The target is the putative bacterial ribonuclease VapC: MKKIQIDTNGYAAFKRNNPIALEILRTAEYIGISVVVIGELLGGFKGGNKEKKNMEELNKFLDSPRVYILQIDEETAEFYAKIYWGLKKKGNPIPSNDMWVAASTMRHGISLFTFDEHFHLIDGLILKNTTF

The starting binder is an antibody Fv: VH: EVQLQESGPSLVKPSQTLSLTCSVTGDSGGLDGLSWIRKFPGNKLEYMGYINILGRSRYHPSLKSRISITRDTSKNQYYLQLNSVTTEDTATYYCASKHLDVWGAGTTVTVSS VL: DIVLTQSPATLSVTPGDSVSLSCRASQSVGRYLHWYQQKSHESPRLLIKYASTLESGIPSRFSGSGSGTDFTLSINSVETEDFGMYFCQQSLEEFLTFGGGTKLEIK

A model of the two together, with the target as the first chain:
Amino acid sequence: MKKIQIDTNGYAAFKRNNPIALEILRTAEYIGISVVVIGELLGGFKGGNKEKKNMEELNKFLDSPRVYILQIDEETAEFYAKIYWGLKKKGNPIPSNDMWVAASTMRHGISLFTFDEHFHLIDGLILKNTTF
Amino acid sequence: EVQLQESGPSLVKPSQTLSLTCSVTGDSGGLDGLSWIRKFPGNKLEYMGYINILGRSRYHPSLKSRISITRDTSKNQYYLQLNSVTTEDTATYYCASKHLDVWGAGTTVTVSS
Amino acid sequence: DIVLTQSPATLSVTPGDSVSLSCRASQSVGRYLHWYQQKSHESPRLLIKYASTLESGIPSRFSGSGSGTDFTLSINSVETEDFGMYFCQQSLEEFLTFGGGTKLEIK
């Protein structure tokens, strides 16, 4: 059972037809996307010049029965706190949104598909293998 | 902990519009969209359509000319309208989460003169 | 639309029997097939997701198998609380479809 969350850069890679992103999303049976990632995408669309096209594409992605919205709840906040403290003890800060994405991934017991190297710093986070 | 409950009339006359409300309580961020399903006499289930988290509605082609699914985020409510009903629209109507893992209790609507 | 055909339409059994319910899809749905139970006067309840994954809180006597076009819901040692309707449902396409149901009733 291949269950993944996709982050913002993974979604962008998918929309650029990156071969790794295409294959991972084609074979995943469950594709999670957190409200944090949706917020980043919507914010980015408002800053660009193709908002209508980008919104239509995101809506089509969300229409898929395989795509699940990952909500932020109290358990997610507990994972966030553990990630925050773990990174602080190591002296390895990462952006707050990345910590929320990692927390939501762990909260739902799935793996994270991302090209962002920061996520390797987080103990207990399972990353989807992106090597050829 | 998300809870769904349908409400609306139990009797509607032919040619009228059926209007139902789905009220959401519990976990405020728990839904990733909302679907409407109906069960006919004889136990046949029909998926009518859905509205996604961003407010886009999609309708089964067999109903597309008659159906509207909307929401009011300030009230945490979702709405079904079905225009020009006939006796064939007599059914128990359910709202459910987009992936059908949470269902309302259902409301039975009879279309009759 | 993807048509799901369930058989048998009715299955009469004695508590303690083991049973299998069939669902056949008109085209391959991969593993995107789910099973629901609906008892009298209740809403449908998800039992099995993705052909074989047991939903949280569902007794282990329920199991699912199959892929593609042929799927089976198995109940090992039917209990009196298990009588009711059983539906399969596909999620390959955005407009979901249901099977016609199998009624599990006491003999």
């Amino acid at each position: 059972m291949k269950k993944i969350q996709i982050d913002t850069n993974g979604y962008a890679a998918f929309k650029r037809n990156n071969p790794i992103a295409l294959e991972i999303l084609r074979t995943a049976e469950y594709i999670g996307i957190s409200v944090v990632v949706i917020g980043e995408l919507l914010g980015g669309f408002k800053g660009g010049n193709k908002e209508k096209k980008n919104m239509e594409e995101l809506n089509k992605f969300l229409d898929s029965p395989r795509v699940y919205i990952l909500q932020i709840d109290e358990e997610t906040a507990e994972f966030y706190a553990k990630i925050y403290w773990g990174l602080k003890k190591k002296g390895n800060p990462i952006p707050s949104n990345d910590m929320w994405v990692a927390a939501s991934t762990m909260r739902h017991g799935i793996s994270l598909f991302t090209f962002d190297e920061h996520f390797h710093l987080i103990d207990g986070l399972i990353l989807k293998n992106t090597t050829f | 902990e998300v809870q769904l409950q349908e409400s609306g009339p139990s009797l509607v006359k032919p040619s009228q519009t059926l209007s139902l409300t789905c009220s959401v309580t519990g976990d405020s961020g728990g839904l990733d969209g909302l679907s409407w399903i109906r069960k006919f006499p004889g136990n046949k289930l029909e998926y009518m359509g859905y509205i996604n988290i961003l407010g886009r509605s999609r309708y089964h082609p067999s109903l597309k000319s008659r159906i509207s699914i909307t929401r009011d985020t300030s009230k945490n409510q979702y709405y079904l309208q079905l225009n020009s009903v006939t006796t064939e629209d007599t059914a128990t109507y359910y709202c459910a989460s987009k992936h059908l893992d949470v269902w309302g209790a259902g409301t039975t609507v009879t279309v009759s003169s | 639309d993807i048509v799901l055909t369930q058989s048998p339409a009715t299955l009469s059994v004695t508590p303690g029997d083991s049973v299998s319910l069939s669902c056949r899809a008109s085209q391959s749905v991969g593993r995107y097939l789910h099973w629901y139970q609906q008892k009298s006067h209740e809403s449908p309840r998800l039992l099995i997701k993705y052909a074989s994954t047991l939903e949280s809180g569902i007794p282990s006597r329920f199991s699912g198998s199959g892929s593609g076009t042929d799927f089976t819901l198995s109940i090992n040692s039917v209990e009196t609380e298990d009588f009711g309707m059983y539906f399969c449902q596909q999620s390959l396409e955005e407009f979901l479809t249901f099977g016609g149901g199998t009624k599990l009733e006491i003999k």

The site centres on target residues 56–71, where a helix bearing Leu58, Asn59, Leu62 and Asp63 turns through Pro65 into the Val67–Ile69 strand. Binder residues are marked VH or VL, and each chain is numbered sequentially. All structures and binding changes here are computed predictions, not measurements.

## Round 1

With VL Arg31→Ile + VL Glu94→Leu, predicted binding gets better. VL Glu94 puts negative charge beside target Asp63, whereas leucine packs there, and VH Arg58 gains a salt bridge to the same aspartate. Relieving that repulsion plausibly outweighs losing the salt bridge from VL Arg31 to target Glu29. This variant becomes the parent sequence, on which further edits build.

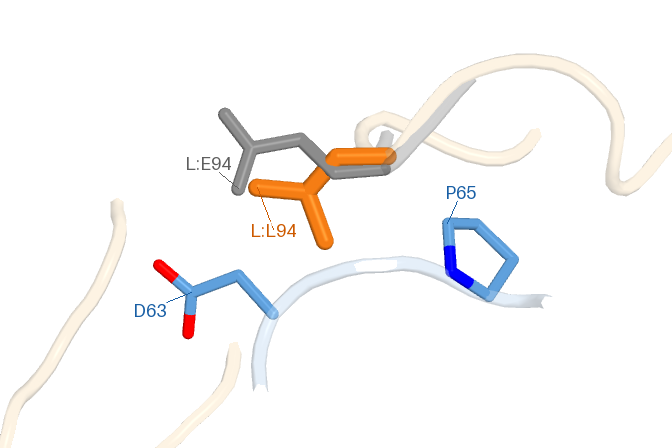
VL Glu94→Leu near target Asp63 and Pro65, with the old side chain gray, the new one orange and target residues blue. Only one of the repeated predictions is pictured each time, with dashes for its possible hydrogen bonds; only those that persist from model to model count as bonds in the text.

## Round 2

VH His99→Leu + VL Ile31→Lys is expected to lower affinity sharply. In the parent sequence, VH His99 hydrogen-bonds to the backbone of target Val67 and rests against Tyr68. Leucine's side chain cannot make that bond, a possible cause, though the variant cannot be placed reliably. Neither edit stays.

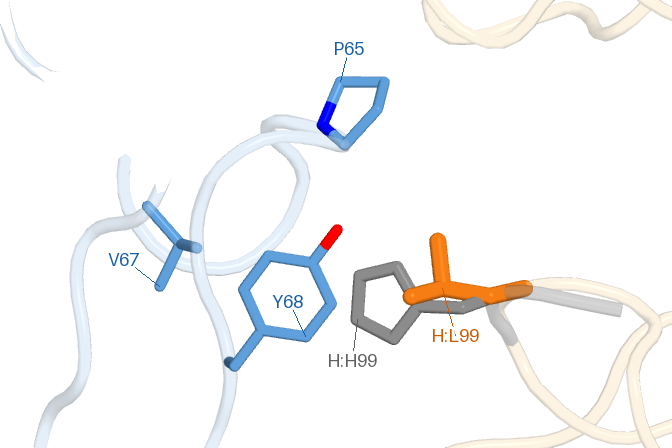
VH His99→Leu with target Pro65, Val67 and Tyr68.

## Round 3

The VH Arg56→Ser + VH Ser57→Ala variant is predicted to bind about as well as the parent sequence. VH Ser56 keeps contact with target Asn59 but gives up a salt bridge to Glu56, suggesting that the bridge is dispensable. VH position 57 makes no lasting contact either way. The parent sequence stands.

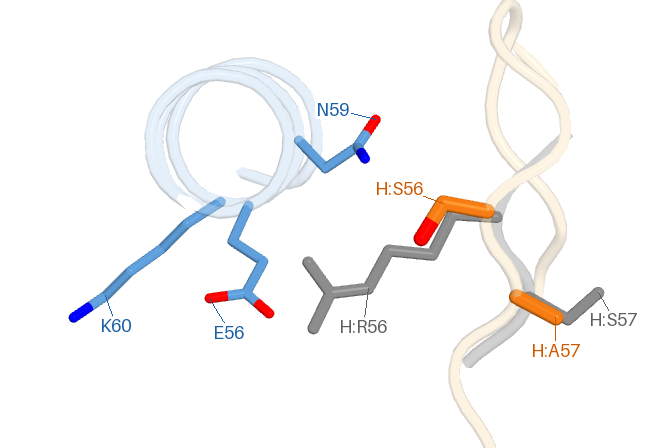
VH Arg56→Ser + VH Ser57→Ala with target Glu56, Asn59 and Lys60.

## Round 4

The VH Asp32→Glu + VL Tyr32→Asn variant, set against the parent sequence, is a stronger predicted binder. The longer glutamate keeps the hydrogen bond to the backbone of target Ile69 and also reaches Tyr68. VL Asn32 loses the tyrosine's packing against target Glu29 and Arg66, while VL Ile31 picks up target Met1 and VL Leu96 meets target Pro65. Either edit could be responsible, and both carry forward.

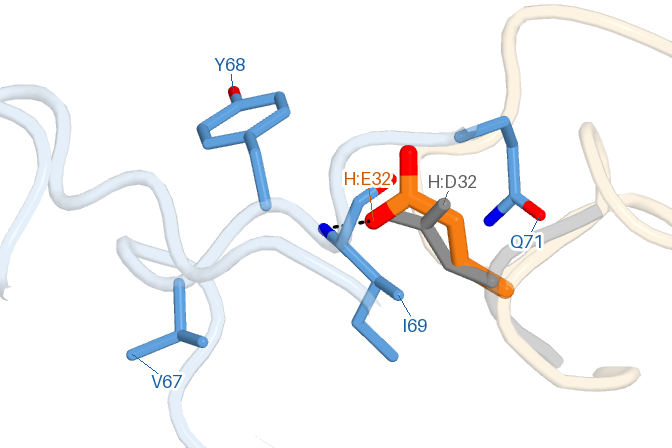
VH Asp32→Glu with target Val67, Tyr68, Ile69 and Gln71.

## Round 5

VH Glu32→Phe + VH Lys98→Ile is predicted to render the binder far less potent. VH Lys98 hydrogen-bonds to the target backbone at Leu62, Ser64 and Val67, as VH Glu32 does at Ile69. Hydrophobic side chains cannot replace these bonds, which may be why no dependable binding arrangement emerges. Both edits are dropped.

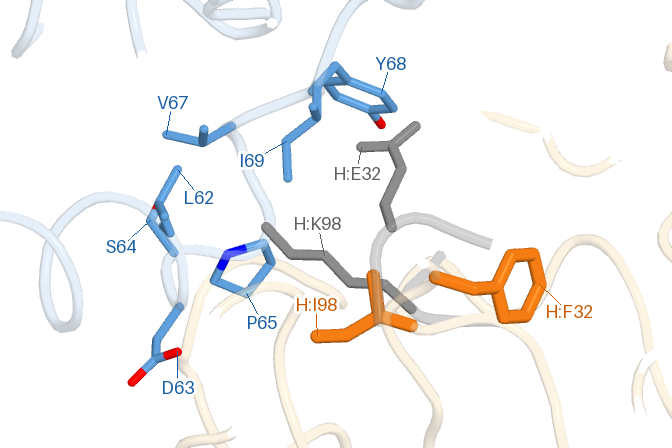
VH Glu32→Phe + VH Lys98→Ile, overlaid on the earlier pose, with target Leu62–Pro65 and Val67–Ile69.

## Round 6

Under VH Gly29→Val + VH Gly30→Arg + VL Ser91→Asn, predicted affinity goes down. VH position 29 trades a backbone hydrogen bond to target Gln71 for packing, VH Arg30 finds no steady partner, and VL Asn91 only grazes the target. Losing the bond or the glycines' flexibility may be the cost. The parent sequence is unchanged.

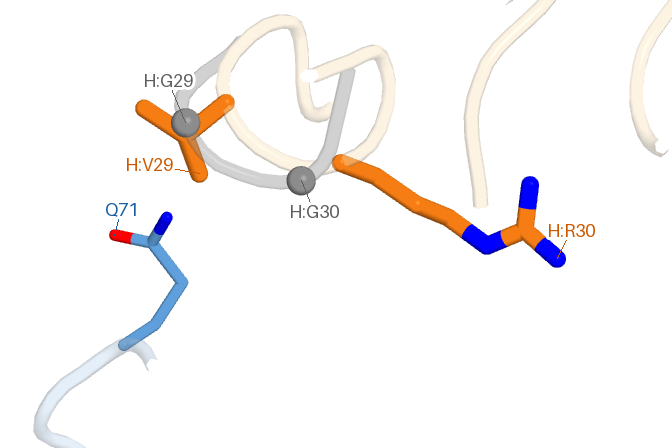
VH Gly29→Val + VH Gly30→Arg with target Gln71.

## Round 7

When it comes to VH Arg56→Ser + VH Lys98→Arg + VL Ser91→Ala, modelled binding gets better. VH Arg98 bonds to the backbone of target Asp63 in place of the lysine's partners. VH Tyr50 gains a hydrogen bond to that aspartate as VH Asn52 loses one. VH Ser56 looks neutral in round 3, and VL Ala91 still just brushes target Pro65, so the rearrangement around Asp63 is a plausible but unisolated cause. All three edits join the parent sequence.

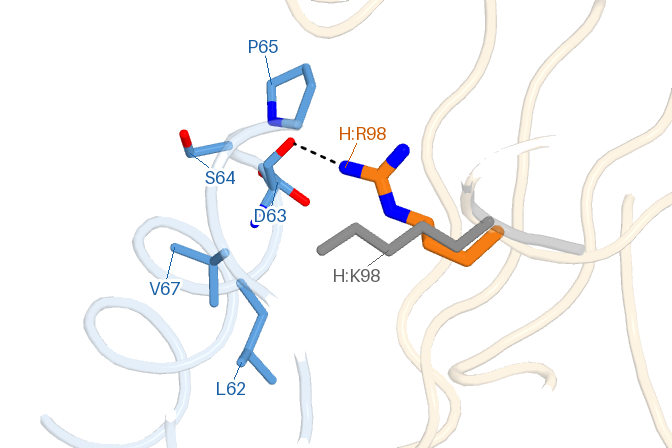
VH Lys98→Arg with target Leu62–Pro65 and Val67.

## Round 8

VH Leu54→Asn + VH Arg58→Tyr + VL Ile31→Val is expected to lower affinity greatly. The variant's placement is uncertain, so only the old contacts offer clues. Polar asparagine probably suits target Met55, Leu58 and Leu62 less well than VH Leu54 does, and tyrosine cannot reproduce VH Arg58's salt bridge to target Asp63. None of the edits is kept.

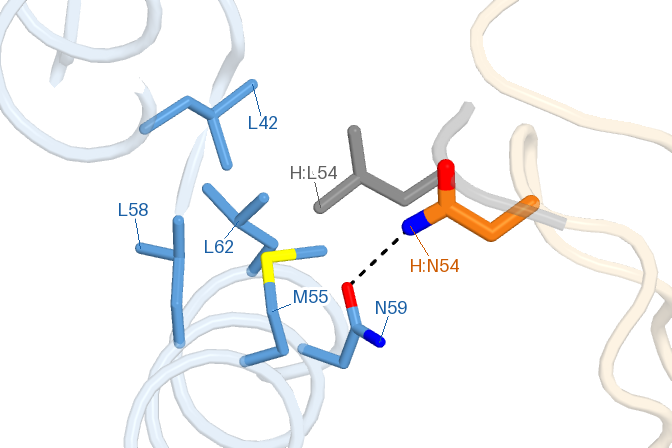
VH Leu54→Asn with target Leu42, Met55, Leu58 and Leu62.

## Round 9

The VH Glu32→Asn + VH Arg98→Gly variant is predicted to bind worse. VH Asn32 still holds target Ile69 but no longer reaches Tyr68, and VH Gly98 has no side chain to bond with the backbone of target Asp63. Either loss could matter, and the variant is set aside.

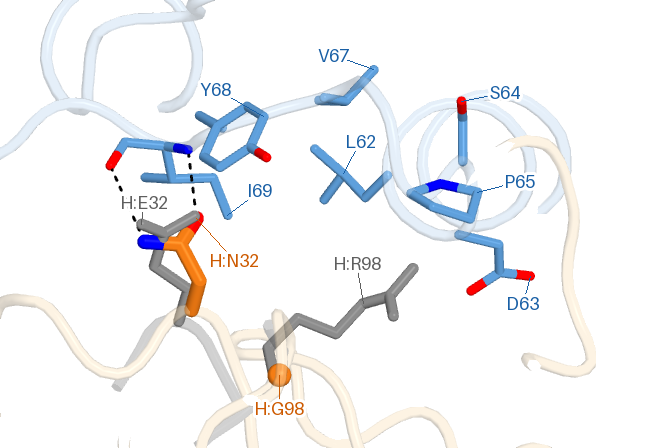
VH Glu32→Asn + VH Arg98→Gly with target Asp63, Tyr68, Ile69 and their neighbours.

## Round 10

The VH Leu54→Tyr + VL Asn32→Tyr variant is a much weaker predicted binder than the parent sequence. VH Tyr54 leaves target Leu58 and reaches Ile38 and Leu42. VL Tyr32 lies against target Glu29 and Arg66 and bonds to the Ala28 backbone, while VL Ile31 loses target Met1. These contacts do not readily explain the drop, though tyrosine's bulk and hydroxyl may fit the hydrophobic patch poorly. Both edits are discarded.

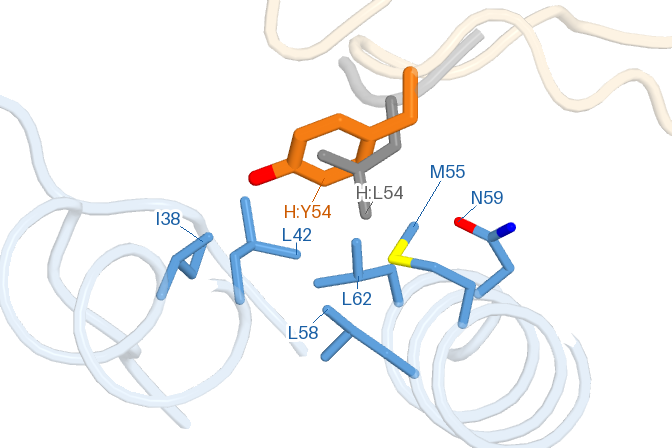
VH Leu54→Tyr with target Ile38, Leu42, Met55, Leu58 and Leu62.

## Round 11

VH Asn52→Leu + VL Asn32→Ile is predicted to make the binder less potent. VH position 52 exchanges a hydrogen bond to target Asn59 for packing against Leu62, and VL Ile32 meets the charged target residues Glu29 and Arg66. The added nonpolar contact apparently does not repay the lost bond. The parent sequence remains.

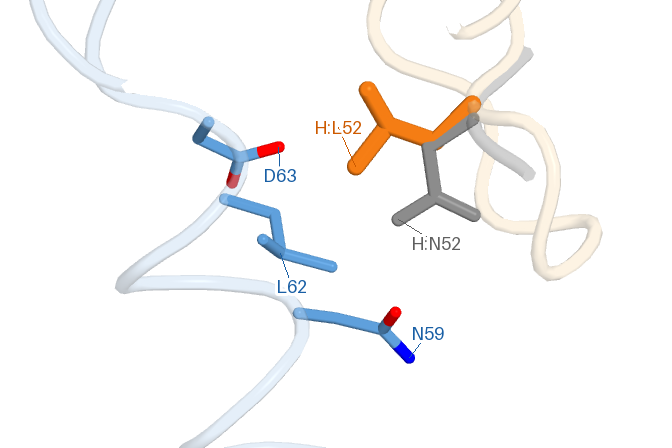
VH Asn52→Leu with target Asn59, Leu62 and Asp63.

## Round 12

Under VH Tyr50→Phe + VH Leu54→Tyr + VL Leu94→Phe, computed affinity falls steeply. VH Phe50 lacks the hydroxyl that bonds to target Asp63, although VH Asn52 gains a bond there and VL Phe94 keeps the packing. VH Tyr54 loses target Met55 and Leu58. Together with round 10, this casts suspicion on that tyrosine without isolating it. Nothing carries forward.

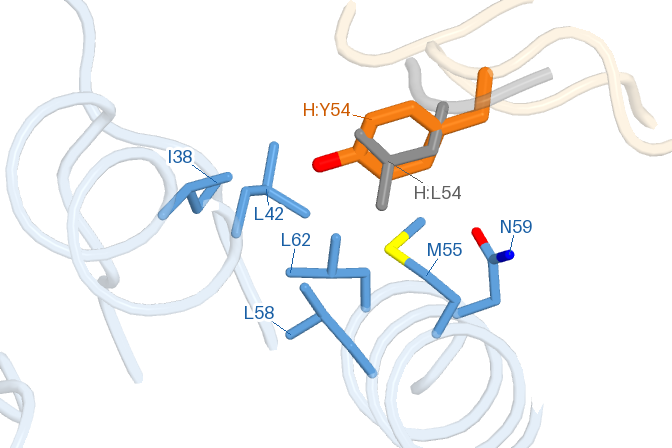
VH Leu54→Tyr with target Met55, Leu58, Asn59, Leu62 and nearby residues.

## Round 13

With VH Arg98→Glu + VL Tyr50→Leu + VL Leu94→Arg, predicted binding gets far worse. The binder adopts a different pose, in which VL Arg94 forms salt bridges with target Asp73, Glu74 and Glu75 but sits near Arg107. VH Glu98 faces like-charged target Glu75, and VL Leu50 lacks the hydrogen bond to target Tyr68. Reversing the charge beside target Asp63 may destabilise the original pose. The parent sequence is retained.

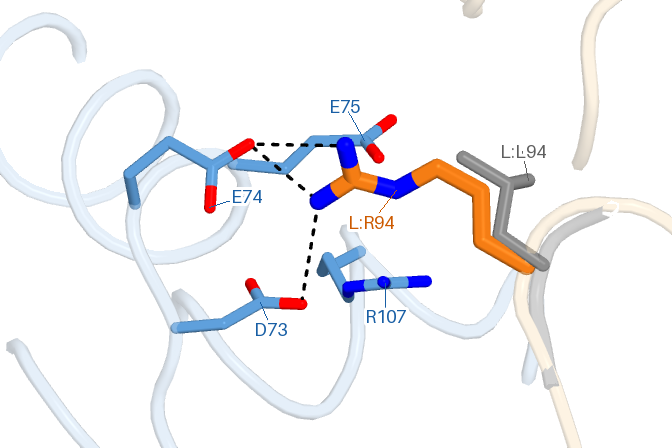
VL Leu94→Arg, with the old binder overlaid on the new pose, near target Asp73, Glu74, Glu75 and Arg107.

## Round 14

VH Gly29→Leu + VH Arg58→Phe is expected to lower affinity substantially. VH Leu29 preserves the backbone bond to target Gln71 and adds packing, while VH Phe58 scarcely reaches target Asp63. The arginine's lost salt bridge is therefore the likelier cause. Neither edit is adopted.

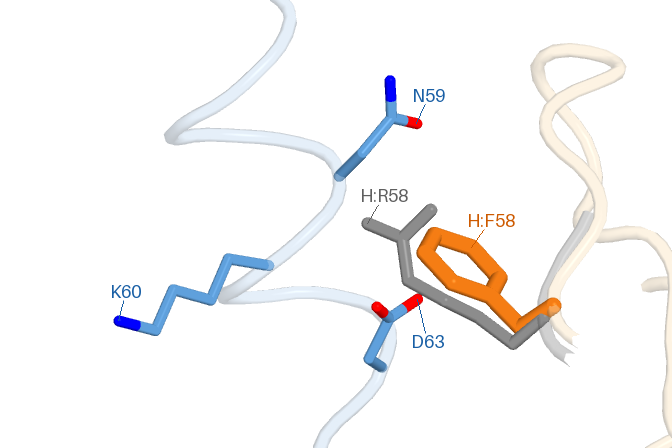
VH Arg58→Phe with target Asn59, Lys60 and Asp63.

## What the predictions favor

The best design comes from round 7 and is predicted to bind far better than the start, with a confidently modelled interface. It carries VH Asp32→Glu + Arg56→Ser + Lys98→Arg and VL Arg31→Ile + Tyr32→Asn + Ser91→Ala + Glu94→Leu.

Its sequence is: VH: EVQLQESGPSLVKPSQTLSLTCSVTGDSGGLEGLSWIRKFPGNKLEYMGYINILGSSRYHPSLKSRISITRDTSKNQYYLQLNSVTTEDTATYYCASRHLDVWGAGTTVTVSS VL: DIVLTQSPATLSVTPGDSVSLSCRASQSVGINLHWYQQKSHESPRLLIKYASTLESGIPSRFSGSGSGTDFTLSINSVETEDFGMYFCQQALELFLTFGGGTKLEIK

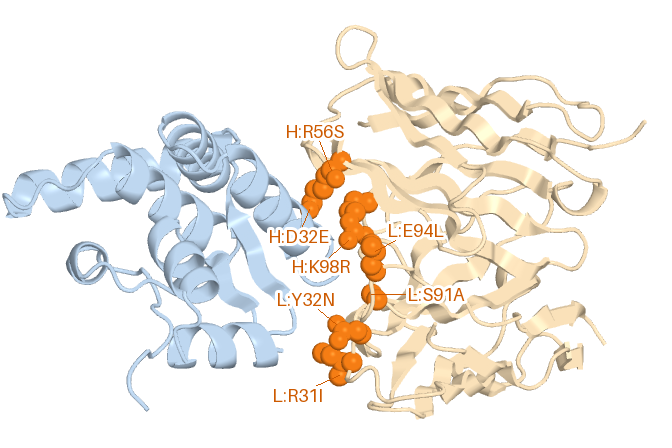
The final complex, with the target pale blue, the binder pale orange and side chains that differ from the start as orange spheres.

Because every round combines edits, preferences at single positions are inferences. Around target Asp63, the predictions favor positive charge and hydrogen-bond donors at VH Arg58, Arg98 and Tyr50, alongside neutral VL Leu94. On the helix, they favor aliphatic VH Leu54 against target Met55, Leu58 and Leu62, and polar VH Asn52 at target Asn59. Along the strand, VH Glu32 and His99 supply hydrogen bonds to the target backbone, and VH Gly29 bonds to target Gln71 just beyond it. VL Ile31 and Tyr50 cover target Met1, with the tyrosine also bonding to target Tyr68.

The predictions argue against acidic residues near target Asp63, aromatics at VH 58, tyrosine or asparagine at VH 54, bulky residues at VL 32, and nonpolar replacements for side chains that hydrogen-bond to the target.